Tuning a nanobody against a DUF4097 protein

The target is a DUF4097 domain-containing protein from the bacterial family Lachnospiraceae, or possibly one domain of it. The site is a row of beta strands and their adjoining loops, where serines and threonines lie among a few charged and hydrophobic side chains.

Target sequence: MIQVNISLSTGDINFFASVSKLAKIKAITGNIRVENTSAGALDLSVTTGKVTVSGATCRDDITVDVVTGSAYLTDSSCRSVISSGITGSISLNNVIQEVRMDRKNE

Starting nanobody, 118 residues: QVKLEESGGGLVQAGGSLRLSCAASGRTSSIRIMGWFRQTPGKERELVAAIAWSLDSPHYADSVKGRFTISRDNAKSTVYLQMNSLKPEDTAVYYCAAAGNNYNEKYWGPGTQVTVSS

The predicted pose of the binder on its target:
Amino acid sequence: MIQVNISLSTGDINFFASVSKLAKIKAITGNIRVENTSAGALDLSVTTGKVTVSGATCRDDITVDVVTGSAYLTDSSCRSVISSGITGSISLNNVIQEVRMDRKNE
Amino acid sequence: QVKLEESGGGLVQAGGSLRLSCAASGRTSSIRIMGWFRQTPGKERELVAAIAWSLDSPHYADSVKGRFTISRDNAKSTVYLQMNSLKPEDTAVYYCAAAGNNYNEKYWGPGTQVTVSS
Repeated sequence: MIQVNISLSTGDINFFASVSKLAKIKAITGNIRVENTSAGALDLSVTTGKVTVSGATCRDDITVDVVTGSAYLTDSSCRSVISSGITGSISLNNVIQEVRMDRKNE
Repeated sequence: QVKLEESGGGLVQAGGSLRLSCAASGRTSSIRIMGWFRQTPGKERELVAAIAWSLDSPHYADSVKGRFTISRDNAKSTVYLQMNSLKPEDTAVYYCAAAGNNYNEKYWGPGTQVTVSS
């Protein structure tokens, strides 16, 4: 697949694929699970719910937006993780980011 | 950083309307999500409506669907909440919230009181 665009209003999305460019997955209310996926980039968005990414390999960014809820990324690699959320939490475990995350706390 | 400033709250009769505004200033280019939350005494803040730049349509709490409309004015970095057919149970402090492009960028306005009388 070259590009993927999946949108649901309510429900769960389980995703496992090889995508040469962008995989964009959206839900308003529900859960997004991405497992063992290779992509150019991942763009994952949920207003209310959970995003789980496990075993993803991306050449570019993984972007995760969860307005209220939680995101969990494990055992993945990408250029960088871009994450946003108002009242939820985002947790990364064993995620390798190509872009140096220099500690420029000056 | 980003500063949020709400306006438009006040006292209104049941069945009436109010329009809330939230102006964002500062480094607003990093904002990816804006929304409205409300809180009554003794309860946690609850989501009322939200716009995420990455989503195709706004989200609304079930209790306000069909009555409230959130909209965004990118030119002014402002979001609005049009509240129609107001009910006494809509009485709360309404907070504007925004989130940036990393986990630690979360911003809240000071809140504006909305009171709906019977």

Nothing here comes from a binding experiment; structures and outcomes alike are predicted. Numbering runs sequentially along each chain and follows no antibody scheme. Every replacement is in the binder, whose three recognition loops are CDR1, CDR2 and CDR3, and each trial is compared with the parent, the best design so far.

Does Arg32Ala in CDR1 improve binding, or is it a liability? It is a large predicted liability. In the parent, Arg32 forms a salt bridge with the target's Asp65 and rests against its Ser84. Alanine has neither the charge nor the reach, which probably explains why no reliable complex emerges.

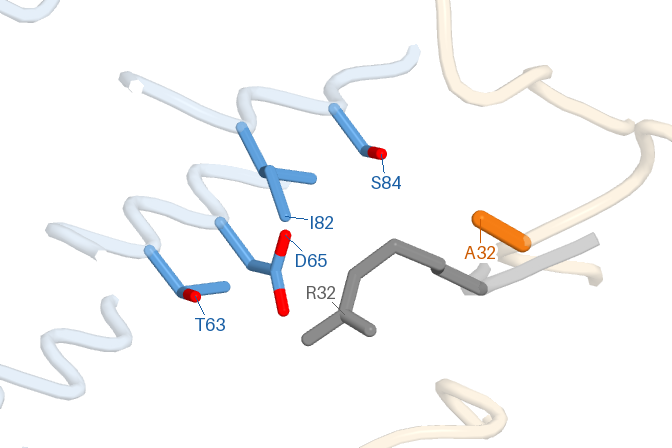
Arg32Ala, with the old side chain in gray, the new one in orange, and target residues Thr63, Asp65, Ile82 and Ser84 in blue. Each close-up shows one of several predicted models, with close polar atoms joined by dashes; the discussion ignores those that don't recur across predictions.

Does Ser54Tyr in CDR2 reduce how well the binder holds on? Yes, the predicted hold is greatly reduced, with no convincing placement on the target. Ser54 hydrogen-bonds to target Ser45 and Asp65, and through its backbone to target Lys26. A bulky ring may not fit this compact polar network.

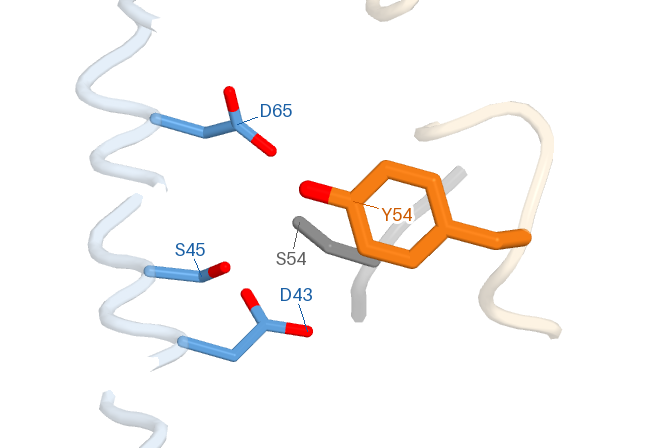
Ser54Tyr laid onto the parent's pose, with target Asp43, Ser45 and Asp65.

Can Asn101Leu in CDR3 out-bind the parent? No, it is predicted to fall short. Either side chain only grazes target Ile82 and Ser83, but the neighboring binder residue, Asn102, loses its backbone-to-backbone hydrogen bond with Ser83. The cost may lie in how the loop sits.

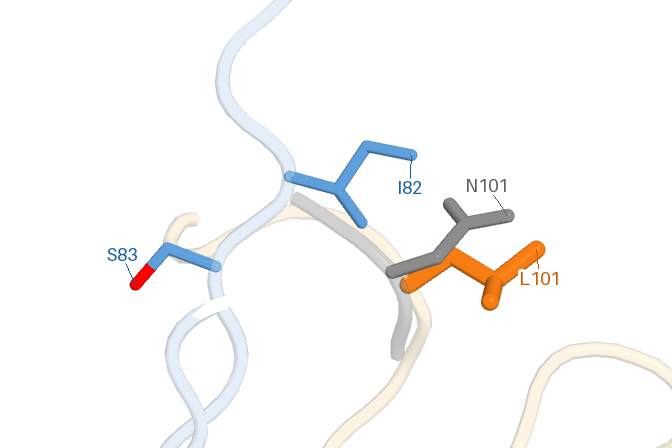
Asn101Leu beside target Ile82 and Ser83.

What happens if we combine Ser54Ile, Asn101His and Asn102Ser? Predicted binding gets much weaker, and no dependable pose appears. Isoleucine cannot make serine's side-chain hydrogen bonds, while the other two replacements alter CDR3 next to target Ser83. The blame cannot be divided among them.

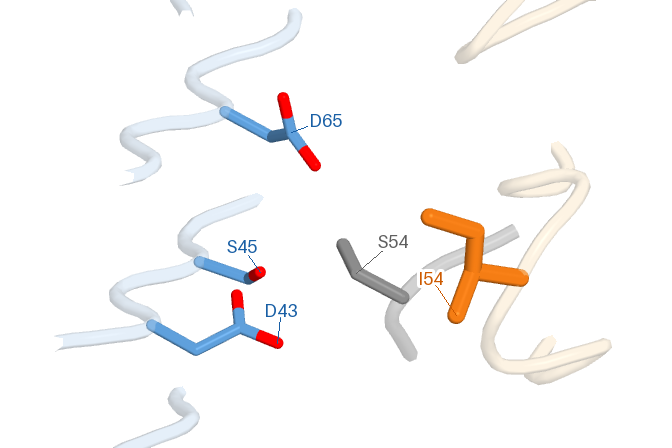
Ser54Ile laid onto the parent's pose, near target Asp43, Ser45 and Asp65.

Does Tyr103Trp in CDR3 cost us anything? No, it gains predicted binding and becomes the parent. Tyrosine lies against target Ser89 and Ile90, with a backbone hydrogen bond to target Ser83. Tryptophan keeps all of these and also reaches the target's Val66, Ser84 and Gly85. Glycine has no side chain and can leave a hollow in a strand's surface, which the broader double ring seems to cover better.

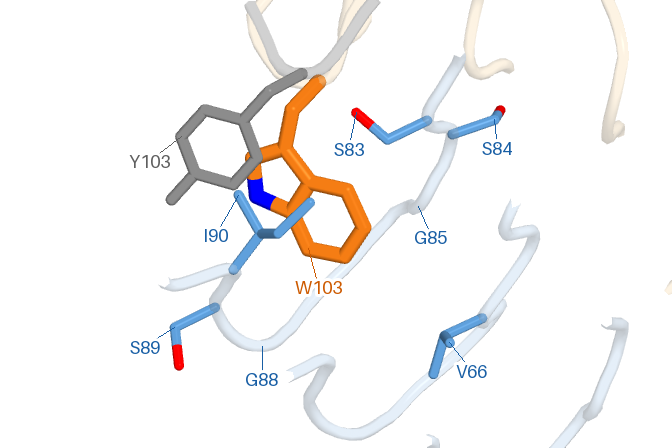
Tyr103Trp among target residues including Val66, Ser83, Gly85 and Ile90.

Do Ile33Gly, Asp56Gly and Trp103Tyr together help, or are they a liability? They are a severe predicted liability, leaving the pose uncertain. In CDR1, Ile33 gives up the side chain that meets target Val67, Ser84 and Ile86. In CDR2, Asp56 gives up the charge that pairs with target Lys26, and position 103 returns to the smaller ring. Any of these could contribute.

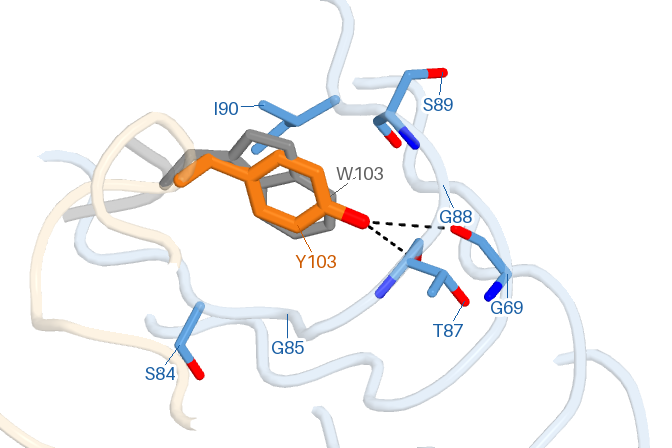
Trp103Tyr with target residues including Ser84, Gly85, Ser89 and Ile90.

Does Gly100Trp in CDR3 loosen the binder's hold? No, the modelled hold becomes firmer, and the replacement is carried forward. Its own contact, a backbone hydrogen bond to target Ser84, is unchanged. Elsewhere, binder Ile33, Leu47 and Leu55 pick up packing with target Gly85, Ile86 and Val46, respectively, while binder Phe37 and Leu47 leave target Thr68. The salt bridge from binder Asp56 also disappears, so it looks dispensable. The gain may come from this resettling, since the new ring's contacts do not explain it.

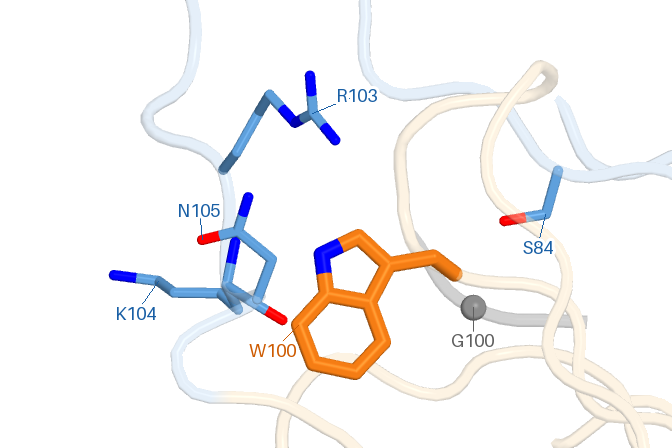
Gly100Trp with target Ser84, Arg103, Lys104 and Asn105.

Can a variant with Ser57Gly, Pro58Gly and Trp100Arg out-bind the parent? Yes, it is predicted to, and all three are kept. In CDR2, Ser57 leans on target Ile28, whereas Gly57 makes a backbone hydrogen bond to target Thr47. Gly58 brushes that threonine, where proline has no lasting contact. Arg100 loses the backbone bond to target Ser84, though binder Arg32 now hydrogen-bonds to that serine. Flexible glycines may let CDR2 settle more comfortably, but this trial alone credits no single replacement.

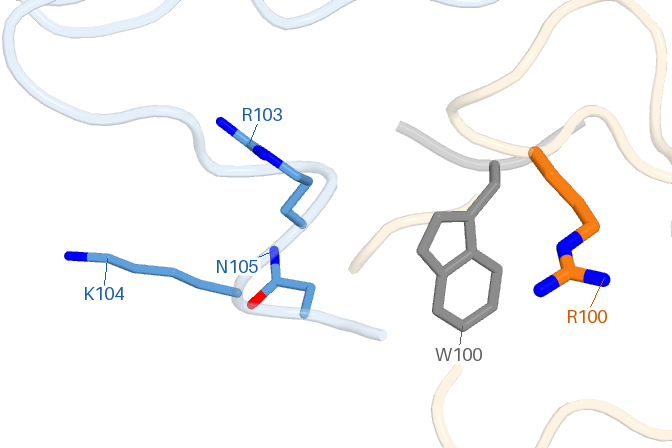
Trp100Arg with target Arg103, Lys104 and Asn105.

What happens if we go with Ile33Gly alone? Computed binding gets far weaker. Isoleucine spans target Asp65, Val67, Ser84 and Ile86, while glycine only skims Ile86. Binder Leu47 also loses its packing on Ile86, and binder Ser54 its bond to target Lys26. The branched hydrocarbon side chain appears to anchor the middle of the interface.

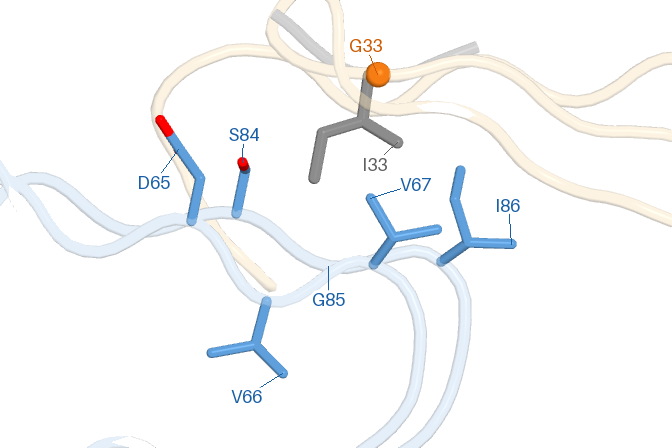
Ile33Gly with target residues including Asp65, Val67, Ser84 and Ile86.

Do Arg32Lys, Ser54Gly and Arg100Thr cost us anything? Yes, much predicted binding is lost, and the binder shifts. Lysine keeps the positive charge but not the salt bridge to target Asp65, and Gly54 drops the bonds to target Lys26 and Ser45. Thr100 regains a backbone bond to target Ser84, which does not rescue the combination.

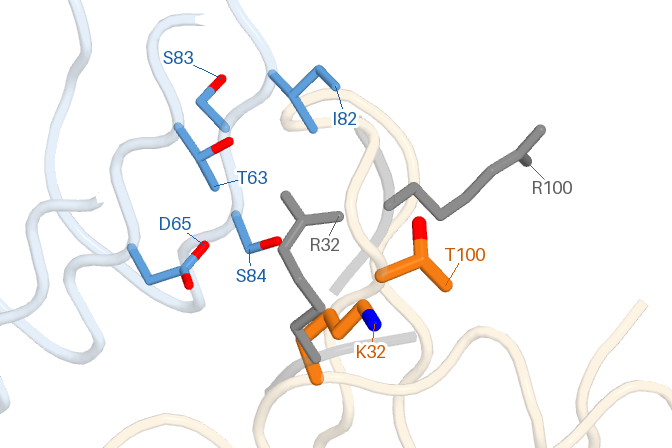
Arg32Lys and Arg100Thr with target residues including Asp65, Ser83 and Ser84.

Is Ser54Glu an improvement or a liability? It is a major predicted liability. Glutamate could in principle pair with target Lys26, yet it finds no stable partner, and serine's bonds to Lys26 and target Ser45 vanish. Binder Trp103 also loses its hydrogen bond to target Ser83. Glutamate may be too long here, or be repelled by the target's nearby Asp65.

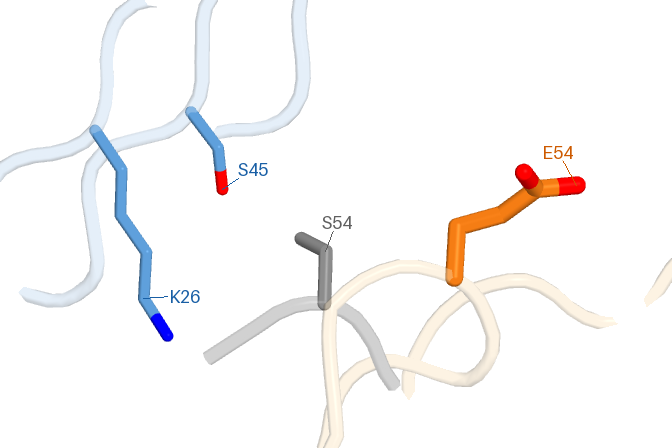
Ser54Glu beside target Lys26 and Ser45.

Does Gly58Pro reduce the binder's hold? Yes, the predicted hold is reduced. The restored proline loses the light touch on target Thr47, and binder Leu47 and Ala50 come off target Ile86, although binder Phe37 gains contacts with target Thr68 and Thr87. This isolates one part of the earlier triple replacement: Gly58 helps in this setting, probably through the backbone shapes it allows.

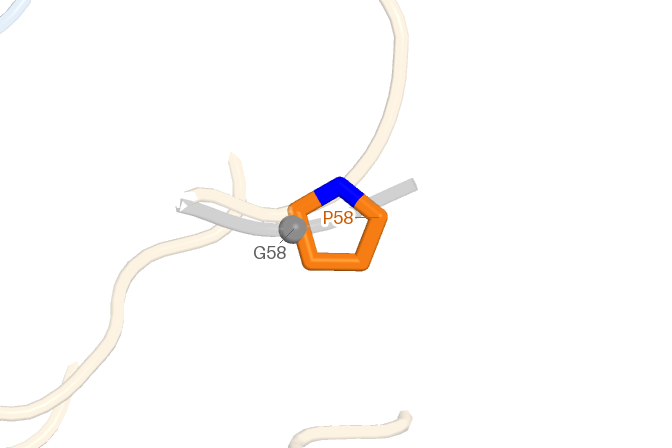
Gly58Pro with the parent laid onto the new pose and no target residue near enough to draw.

Can Gly58Tyr out-bind the parent? No, it falls far short in the prediction. Tyrosine makes no lasting target contact, the pose moves, and binder Leu47 and Ala50 again leave target Ile86. That two such different residues both fare worse suggests this position needs glycine's freedom.

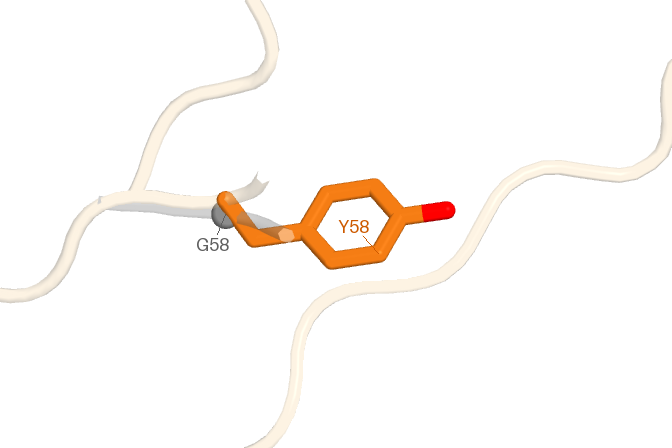
Gly58Tyr with the parent laid onto the new pose and no target residue within drawing range.

What happens with Leu55Tyr in CDR2? Predicted binding weakens sharply. Leucine nestles among target Lys26, Ile28, Ser45, Val46 and Thr47. Tyrosine hydrogen-bonds to Thr47 but loses Ile28 and Val46 as the binder shifts. The new polar bond seems a poor trade for leucine's close fit.

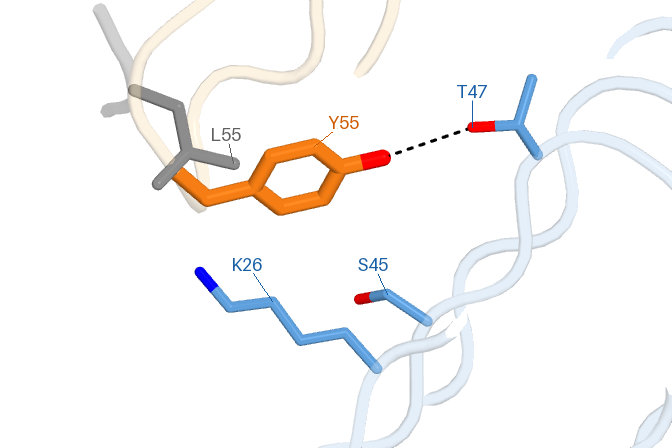
Leu55Tyr with the parent laid onto the new pose, beside target Lys26, Ser45 and Thr47.

Is there a cost to combining Ile33Gly, Ala99Ile and Trp103Phe? Yes, a large predicted one, with no trustworthy pose. Ile33Gly is already damaging alone, so the others are hard to judge. Isoleucine adds bulk in CDR3 where Ala99 just meets target Ser84, Gly85 and Ile86, and phenylalanine offers less surface than tryptophan.

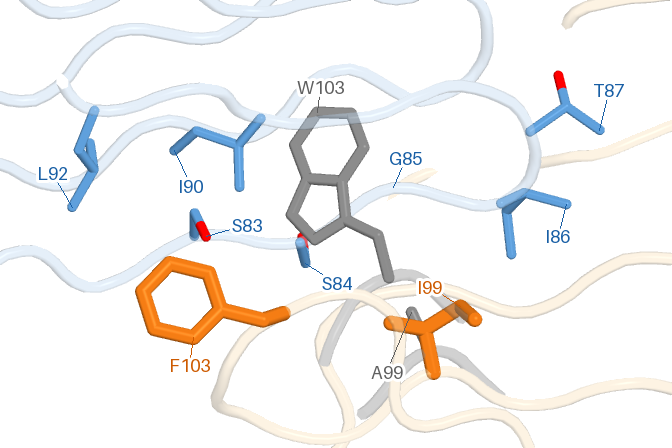
Trp103Phe and Ala99Ile with target residues including Ser83, Gly85, Ile86 and Ile90.

Does Ser54Pro improve binding, or is it a liability? It is a large predicted liability, and the binder finds no clear position. Proline lacks both serine's hydroxyl and its backbone NH, and it constrains the loop, so the bonds to target Ser45 and Lys26 are probably hard to keep.

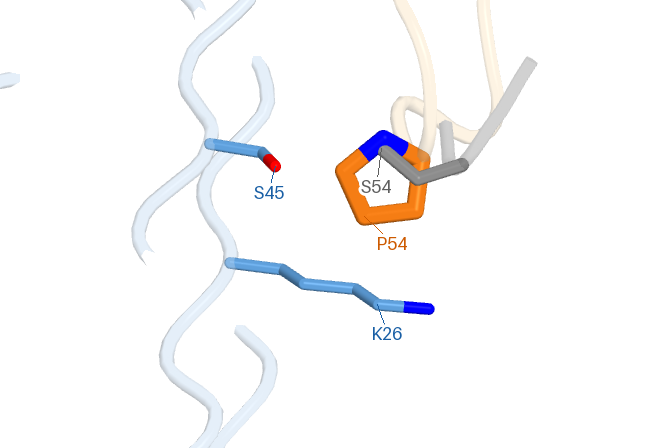
Ser54Pro laid onto the parent's pose, with target Lys26 and Ser45.

The best design carries Ser57Gly, Pro58Gly, Gly100Arg and Tyr103Trp. It is predicted to bind far better than the start, with a confidently modelled interface.

Final sequence: QVKLEESGGGLVQAGGSLRLSCAASGRTSSIRIMGWFRQTPGKERELVAAIAWSLDGGHYADSVKGRFTISRDNAKSTVYLQMNSLKPEDTAVYYCAAARNNWNEKYWGPGTQVTVSS

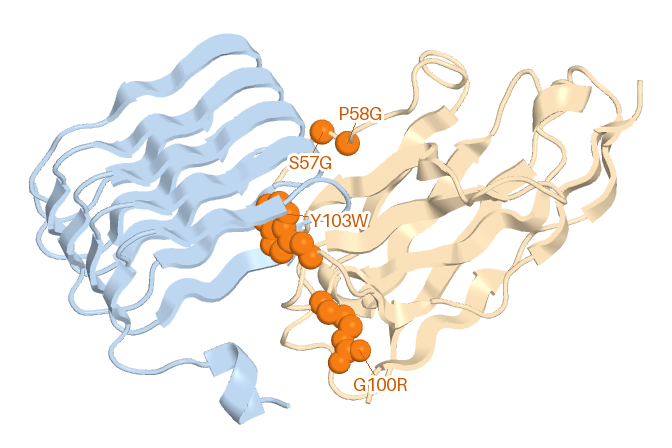
The final complex, with the target in pale blue, the binder in pale orange, and side chains that differ from the start as orange spheres.

The predictions favor a hydrophobic center with well-fitted polar contacts around it. Binder Ile33 covers target Val67 and Ile86, and the binder's Phe37, Leu47, Ala50 and Lys106 gather around that same Ile86. Alongside, they favor arginine at binder position 32 to pair with target Asp65, and broad tryptophan at 103 over target Gly85 and Ile90. Position 100 appears more tolerant, with no separate evidence that arginine is best.

In CDR2, the predictions favor a small hydrogen-bonding serine at 54, an aliphatic leucine at 55, and glycines at 57 and 58, with the clearer case for 58. They argue against stripping the side chains at 32 or 33, putting bulk, negative charge or proline at 54, placing tyrosine at 55 or leucine at 101, and stiffening or enlarging 58.